# An antibody Fv at the arginine loop of a Fur family regulator

Let us begin with an arginine. Long, positively charged and able to donate hydrogen bonds in several directions, it sat on a short loop between helices in our target, a Fur family peroxide stress response transcriptional regulator from Geovibrionaceae.

The target sequence: MYNVEHILRSHGLRATAQRLLICGEILDAGHIDIDTLYTRLKKKIISLSLATVYKNIHSLMEAGIVSELNVEGKKTLYELNIHQHIHHICDNCGKIEDLHIETEDVREKIASLSGRNIIGCKITVYGKCSDCA

The starting antibody Fv: VH: EVQLVQSGAEVKKPGASVKVSCKASGYTFTDAFMHWVRQAPGQGLEWIGGIIPANGEAKYRRKFQGRVTMTADTSTSTVYMELSSLRSEDTAVYYCTRIDEDSRDVGLDYWGQGTLVTVSS VL: DVQVTQSPSSLSASVGDRVTITCRSSQSLLDRDGDNNLSWYLHKPGKAPQLLIYGASNRASGVPDRFSGSGSGTDFTLTISSLQPEDFATYYCLQQFSFPYTFGQGTKVEIK

A model of the two together, with the target as the first chain:
């Protein structure tokens, strides 16, 4: 079970109620755009402003807890950096899917073959989704 | 104006349970992180735990884990702290207090009036 | 757990005196956003605690100018520039960076 409070603290952030709720909603969704996230949060926090959500997302991104996924012509999506996965983008319809594949061995292989200190890896793959195949 | 109004004093025997209520008004209840703090006679302030009313998630100091339960009722804007298996050293004044992280700083800015819980045989 | 230690545990002072209380944390309370997660409270018997200072140095609403806070990271100071009769109380620092939140042991300020 993921402990969001521990993740926040270990990345140097105070575990505020809003950050706990924001991270919880992002975790539940997998990846989510800001407008959908805000709508879900407002069901629980009536007075919440969109500016506040952006402020917290910015802090979470600077701490490395949240990443954004940008696809040209699409809304920015946000996700937690606590699951290793690969993004599959359909080259026909643009659908974004998560492939839950461990990537550490890919990073290690690149480091070994290149002889370089590889500190991280982001993998996006392209190809037709099951609906377009 | 923000107010936190607690239930009245309680006298309990060892082994019993007590449930203290804290009714909030003057702000949006789900915006705050609600906390409980106690002071035993001759002692300093001691944090017991806190609860997020928006989703009911609670965090407790380890020494109270297993004996304390915090709950929130958003329909009545009330938080509760229940402490079970009471001992004489649980005699204290219990305070509810809040943090409003959106419109306020990170301090415990408003406090309930306190609830004296006396545990005696 | 983060420990915070106040000094002194008690002091005697006269009206008009300058009073300084320190709070030392076992680890830095400065977060990645640049905020110090340390607050100061005044507590009198029979009354609820009162927030004086938040974020190490910001005076809470309604708190007189004679109260000020300073410090960053692990070392913090509460200063009362000219002690008044209503300031005889016990003062506490609180760290709110990580659970469990922890109070200092308290500093009792008594009339000389």
């Amino acid at each position: 079970m993921y402990n969001v409070e521990h993740i926040l603290r270990s990345h140097g952030l105070r575990a505020t109620a809003q950050r706990l709720l924001i991270c919880g909603e992002i975790l539940d969704a997998g990846h989510i755009d800001i407008d959908t996230l805000y709508t879900r949060l407002k069901k629980k926090i009536i007075s919440l402003s969109l500016a506040t959500v952006y402020k917290n997302i910015h802090s979470l991104m600077e701490a490395g807890i949240v990443s954004e996924l940008n696809v040209e012509g699409k809304k920015t999506l946000y996700e937690l950096n606590i699951h290793q996965h690969i993004h599959h983008i359909c080259d026909n319809c643009g659908k974004i899917e998560d492939l839950h594949i461990e990537t550490e061995d890919v990073r290690e292989k690149i480091a070994s073959l290149s002889g370089r200190n590889i500190i991280g890896c982001k993998i996006t793959v392209y190809g037709k989704c099951s609906d377009c195949a | 104006e923000v107010q936190l109004v607690q239930s009245g004093a309680e006298v309990k025997k060892p082994g019993a349970s007590v449930k203290v209520s804290c009714k909030a008004s003057g702000y949006t209840f789900t915006d705050a992180f609600m906390h409980w703090v106690r002071q035993a006679p001759g002692q300093g302030l001691e944090w017991i735990g806190g609860i997020i009313p928006a989703n009911g998630e609670a965090k407790y100091r380890r020494k109270f884990q297993g004996r304390v339960t915090m709950t929130a009722d958003t329909s009545t804007s009330t938080v509760y702290m229940e402490l079970s298996s009471l001992r004489s050293e649980d005699t204290a004044v219990y305070y509810c207090t809040r943090i409003d992280e959106d419109s306020r700083d990170v301090g415990l800015d408003y406090w309930g009036q306190g609830t004296l819980v006396t545990v005696s045989s | 757990d983060v420990q915070v230690t106040q000094s002194p545990s008690s002091l005697s002072a006269s009206v008009g005196d300058r009073v300084t209380i320190t709070c030392r944390s076992s680890q830095s309370l400065l977060d990645r956003d640049g905020d110090n997660n340390l607050s100061w409270y005044l507590h009198k018997p029979g009354k609820a605690p009162q927030l004086l200072i938040y974020g190490a140095s910001n005076r809470a609403s309604g708190v007189p100018d004679r109260f000020s806070g300073s410090g960053s990271g692990t070392d913090f100071t509460l200063t009362i520039s000219s002690l008044q009769p209503e300031d005889f109380a016990t003062y506490y620092c609180l760290q709110q960076f990580s659970f469990p939140y922890t109070f200092g042991q308290g500093t009792k300020v008594e009339i000389k």

That arginine was Arg14. Target residues carry no prefix, while H: and L: mark the binder's heavy and light chains, each numbered sequentially rather than by an antibody scheme. Every structure and every effect on binding came from computation, not experiment. Each design was made from the best so far, which I will call the parent.

## The heavy chain at Ala17, Gln18 and Ser47

The first design was H:Phe33→Ile + H:Asp102→Tyr. The phenylalanine, in CDR-H1, had rested against Ala17, and the aspartate, in CDR-H3, had hydrogen-bonded to Gln18. These edits yielded a binder predicted to grip the target far less firmly than the parent. No reliable binding pose emerged, so the lost ring, the bulky tyrosine or both could have been responsible.

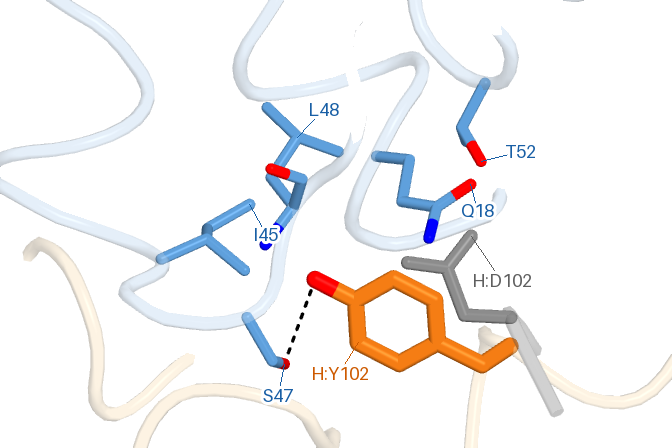
H:Asp102→Tyr near Gln18, Ser47 and Thr52, with the old side chain gray, the new one orange and target residues blue. Dashes in these pictures mark polar contacts in a single prediction; some don't hold up in repeat predictions, and the text doesn't count them.

Next came H:Asp31→Ser + H:Asp102→Ser, replacing aspartates that had hydrogen-bonded to Ser47 and Gln18, respectively. What this did to predicted binding was improve it, and the design became the parent. H:Ser31 only grazed Ile45 and Ser47, H:Ser102 made no lasting contact, and H:Thr28 came away from Ser47. Across the interface, L:Arg32 gained packing against Gly12 and Leu13, and L:Phe97 against Arg14. Perhaps the Fv settled toward its light-chain side, though neither edit could be credited alone.

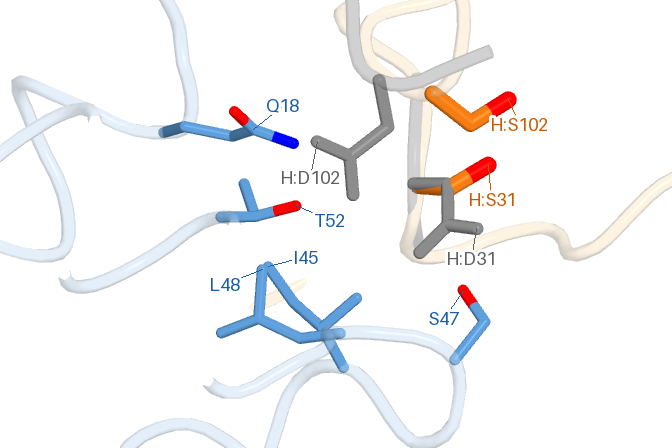
H:Asp31→Ser + H:Asp102→Ser, with Gln18, Ile45 and Ser47.

## The light chain around Arg14

L:Asn37→His changed a CDR-L1 residue that had only brushed Arg14. Under this edit, the modelled interaction was strongly disfavoured relative to the parent, and the Fv could not be placed with confidence. So faint a contact hardly explained the loss, although a rigid imidazole may have needed more room than the amide.

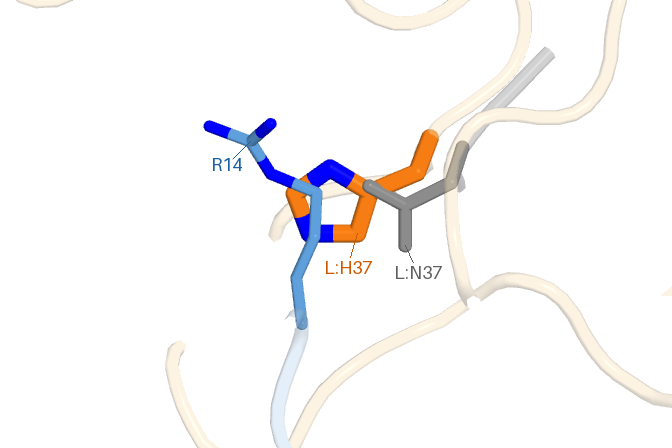
L:Asn37→His beside Arg14.

In CDR-L3, L:Phe97→Gln + L:Tyr101→Ser replaced a ring that had lain across Gly12, Leu13 and Arg14, and another that had just reached Arg14. This was one to drop, as it was expected to bind far worse than the parent. No convincing pose remained. Smaller polar side chains probably could not supply the broad surface that aromatic rings offer to a target loop or to their own neighbours.

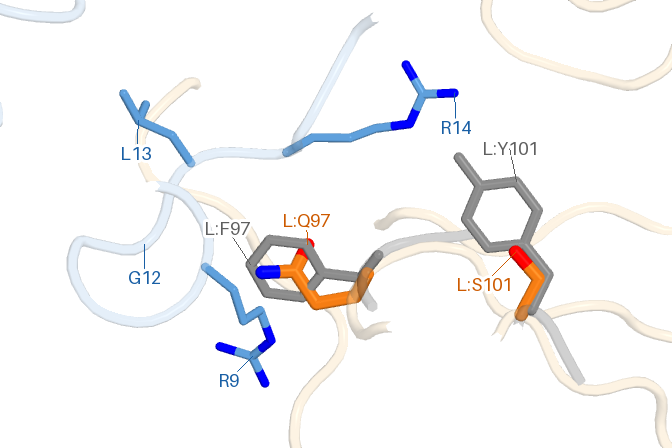
L:Phe97→Gln + L:Tyr101→Ser laid onto the parent's pose, with Arg9, Gly12, Leu13 and Arg14.

Next door, L:Gln96→Asp altered a residue whose backbone had hydrogen-bonded to Arg14. As for this edit, the prediction was tighter binding, and the design took over as parent. The aspartate kept the backbone bond and added a salt bridge to Arg14. Because the edit came alone, the inference was fairly direct: a carboxylate complemented the positive guanidinium group better than a neutral amide had.

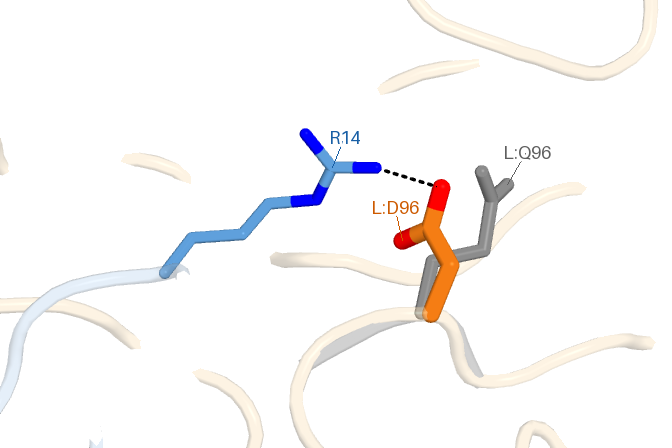
L:Gln96→Asp beside Arg14.

## From Gly12 along the helix to Leu21

H:Glu101→Gly + L:Arg32→Gln involved both chains. The glutamate had lain against Thr16, Ala17 and Gln18, hydrogen-bonding to the backbone of the latter two. The binder's arginine had made a backbone-to-backbone bond with Gly12 and leaned on Gly12, Leu13 and Ala63. The pair gave a binder with a far weaker computed grip than the parent's, and no dependable pose. Glycine removed a side chain and may have loosened CDR-H3, while glutamine offered less reach than arginine.

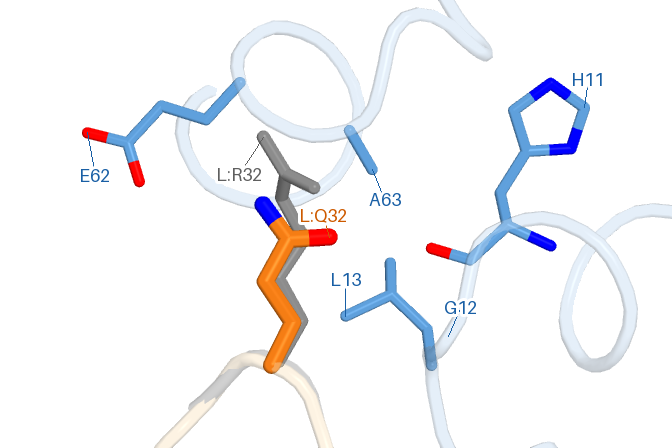
L:Arg32→Gln, with Gly12, Leu13 and Ala63.

H:Phe33→Leu returned to the ring on Ala17, this time as a lone edit. Its effect on predicted binding was to reduce it sharply. Leucine still touched Ala17, but H:Ile52 no longer did. L:Phe97 also left Arg9, and a hydrogen bond to Arg14 passed from L:Tyr101 to L:Asn37. The flat ring probably organised its surroundings in a way that a branched aliphatic chain could not, which would also fit the earlier isoleucine design.

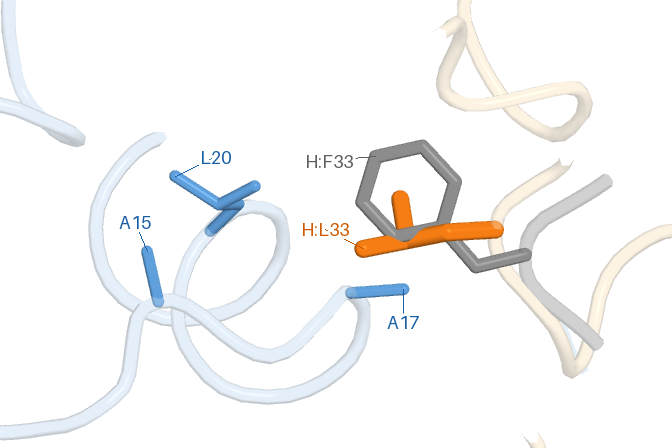
H:Phe33→Leu, with Ala15, Ala17 and Leu20.

Then came H:Asn55→Arg + L:Asp96→Pro. The CDR-H2 asparagine had sat against Leu21, and the aspartate had held Arg14 through both backbone and side chain. With these edits, binding was predicted to be heavily disfavoured. H:Arg55 kept the Leu21 contact and bonded to the backbone of Leu20, but L:Pro96 scarcely reached Arg14. Although H:Val106 now met Arg14, H:Glu101 lost its bonds to the target backbone and L:Gln27 its bond to Arg9. Releasing Arg14 at position L:96 plausibly outweighed anything gained.

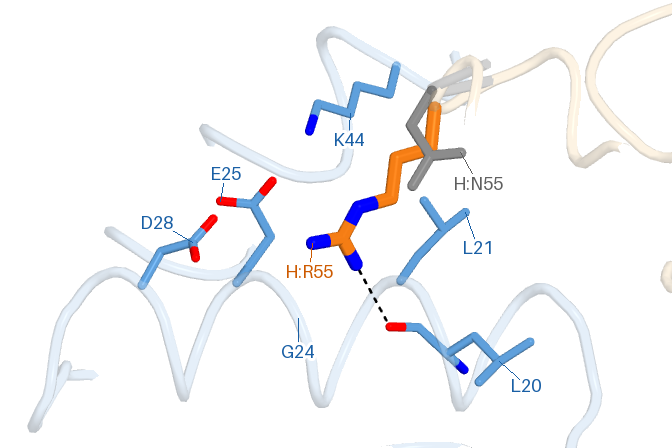
H:Asn55→Arg, with Leu20, Leu21 and Lys44.

H:Glu101→Tyr + L:Arg32→Ser revisited the glutamate beside Thr16, Ala17 and Gln18 and the arginine beside Gly12, Leu13 and Ala63. It was another to discard, with computed binding far below the parent's and no trustworthy placement. Tyrosine may have crowded the start of the helix, or serine may have been too short to cover the loop. Since these positions only ever changed together, their shares stayed unresolved.

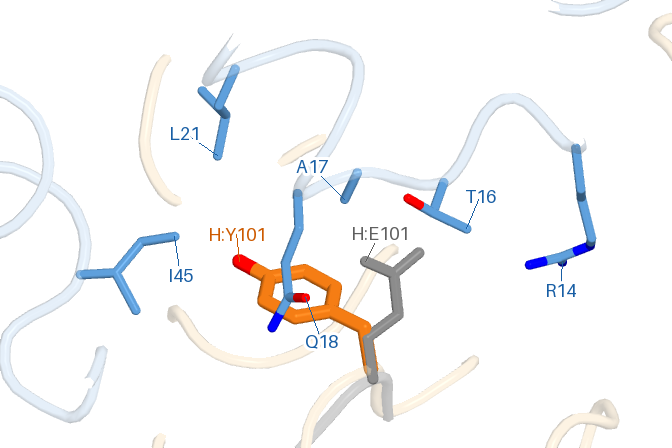
H:Glu101→Tyr laid onto the parent's pose, with Arg14, Thr16, Ala17 and Gln18.

## The polar side chains of the flanking helices

L:Ser98→Trp put a large ring where a small CDR-L3 residue had touched Arg9. For this edit, the model indicated looser binding than the parent's. Tryptophan still met Arg9, but L:Gln27 and L:Phe97 lost their contacts with it. Farther off, H:Glu101 lost its bond to the Gln18 backbone, while L:Asn37 gained one to Arg14. The indole seemed to displace its neighbours more than it added to them.

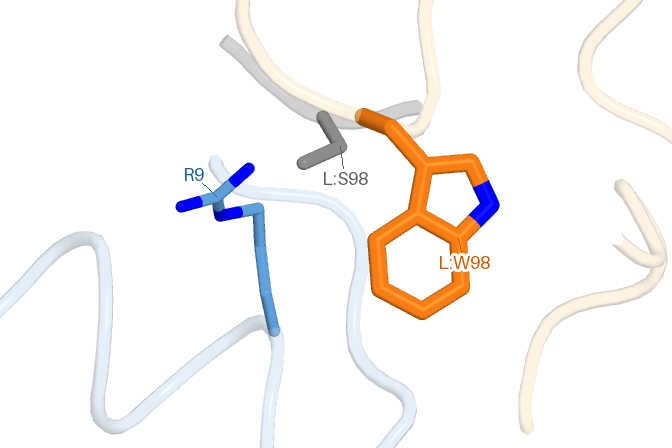
L:Ser98→Trp beside Arg9.

H:Ser102→Asp + H:Val106→Lys changed CDR-H3 residues that had no persistent target contact in the parent. The result was a binder predicted to hold the target more firmly, and both edits were carried forward. The restored aspartate hydrogen-bonded to Gln18, while the lysine found no regular partner on the target. L:Asp33 gained a bond to Ser59, although H:Glu101 gave up its bonds to the target backbone and its packing on Ala17. The Gln18 bond may have helped, or lysine may have balanced this acidic loop, but the contacts did not settle the matter.

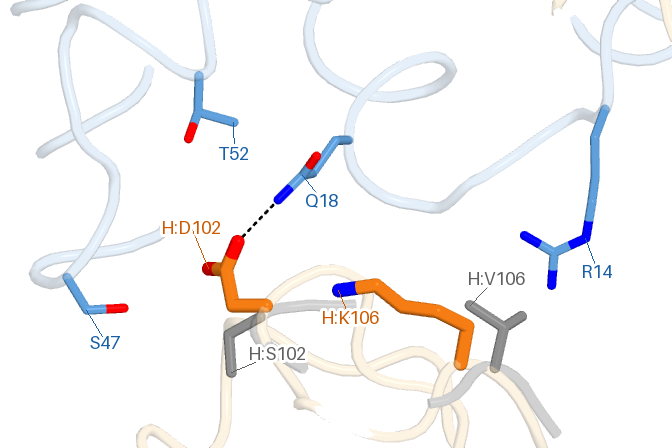
H:Ser102→Asp + H:Val106→Lys, with Arg14, Gln18, Ser47 and Thr52.

L:Asp33→Pro + L:Asp96→Lys replaced a pair of acids. The first had formed a salt bridge with Arg19 and a hydrogen bond with Ser59, and the second had paired with Arg14. What these edits did to expected binding was cut it severely, leaving the pose uncertain. Proline could not form a salt bridge, and lysine would have set a positive charge against Arg14, so either change might have been enough.

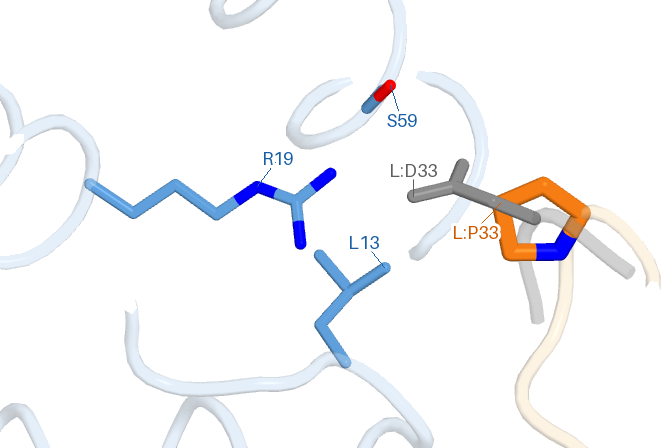
L:Asp33→Pro laid onto the parent's pose, with Leu13, Arg19 and Ser59.

L:Gln27→Trp exchanged a CDR-L1 residue that had hydrogen-bonded to Arg9. Under this edit, the predicted interaction was essentially unaffected, and the parent was retained. Tryptophan made no sustained contact with the target. The lost bond was apparently worth little, as is common when water can take a partner's place.

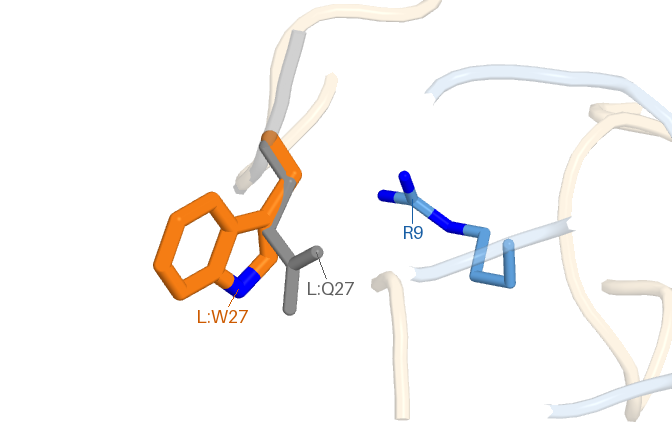
L:Gln27→Trp, with Arg9.

In H:Ser31→Asp + L:Phe99→Leu, the outgoing serine had skimmed Ile45 and Ser47, and the phenylalanine had rested on Glu5. This design was set aside, being predicted to bind worse than the parent. H:Asp31 bonded to Ser47, and L:Leu99 kept the Glu5 packing and added a backbone hydrogen bond there. However, H:Thr28 lost its packing on Ser47, and H:Lys59 lost both its packing and its salt bridge with Glu5. The new bonds probably did not repay those losses.

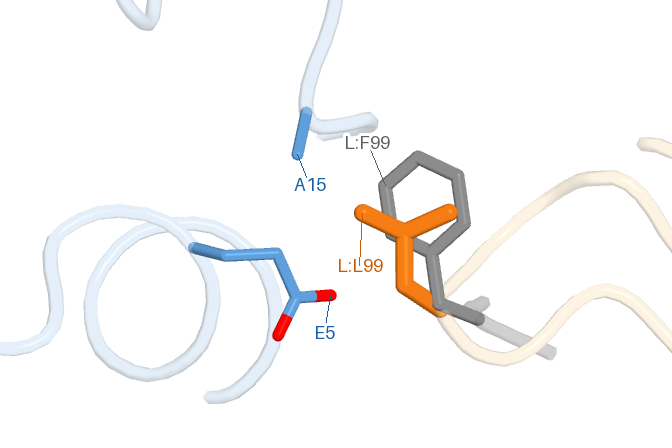
L:Phe99→Leu, with Glu5 and Ala15.

## The interface as a whole

The best design overall was the one produced by H:Ser102→Asp + H:Val106→Lys. With H:Asp102 restored, it differed from the start by H:Asp31→Ser + H:Val106→Lys + L:Gln96→Asp, and it was predicted to bind far better than the starting Fv.

Its sequence: VH: EVQLVQSGAEVKKPGASVKVSCKASGYTFTSAFMHWVRQAPGQGLEWIGGIIPANGEAKYRRKFQGRVTMTADTSTSTVYMELSSLRSEDTAVYYCTRIDEDSRDKGLDYWGQGTLVTVSS VL: DVQVTQSPSSLSASVGDRVTITCRSSQSLLDRDGDNNLSWYLHKPGKAPQLLIYGASNRASGVPDRFSGSGSGTDFTLTISSLQPEDFATYYCLQDFSFPYTFGQGTKVEIK

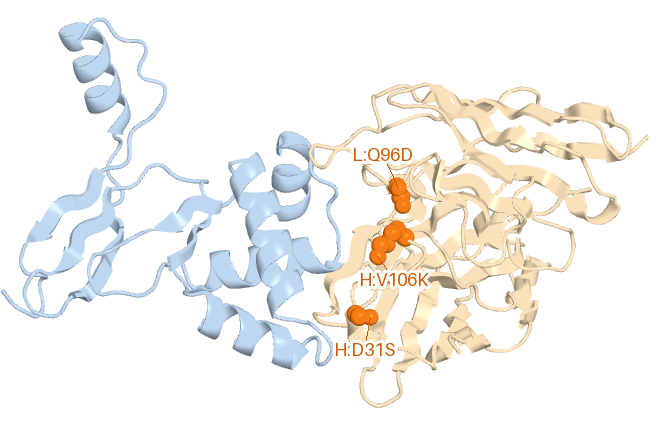
The whole final complex, with the target pale blue, the binder pale orange and the side chains that differ from the start as orange spheres.

So what did this target want? The predictions favoured acids facing its arginines: L:Asp96 and H:Glu101 at Arg14, and L:Asp33 at Arg19. Of these, only L:Asp96 was tested alone. They also favoured aromatic rings, with H:Phe33 on Ala17 and, on evidence from paired edits, L:Phe97 across Gly12, Leu13 and Arg14.

Around that core, the preferred design kept L:Arg32 against Gly12 and Ala63, hydrophobic H:Ile52 on Ala17, Leu20 and Leu21, H:Asp102 at Gln18, and H:Lys59 and L:Phe99 at Glu5. H:Ser31 and H:Lys106 accompanied improvements without being isolated as their cause.

The predictions argued against an aliphatic residue at H:33, histidine at L:37, tryptophan at L:98, and combinations that removed the acids facing the arginines. The one place where added bulk as large as tryptophan appeared harmless was L:27, and there it brought no predicted gain.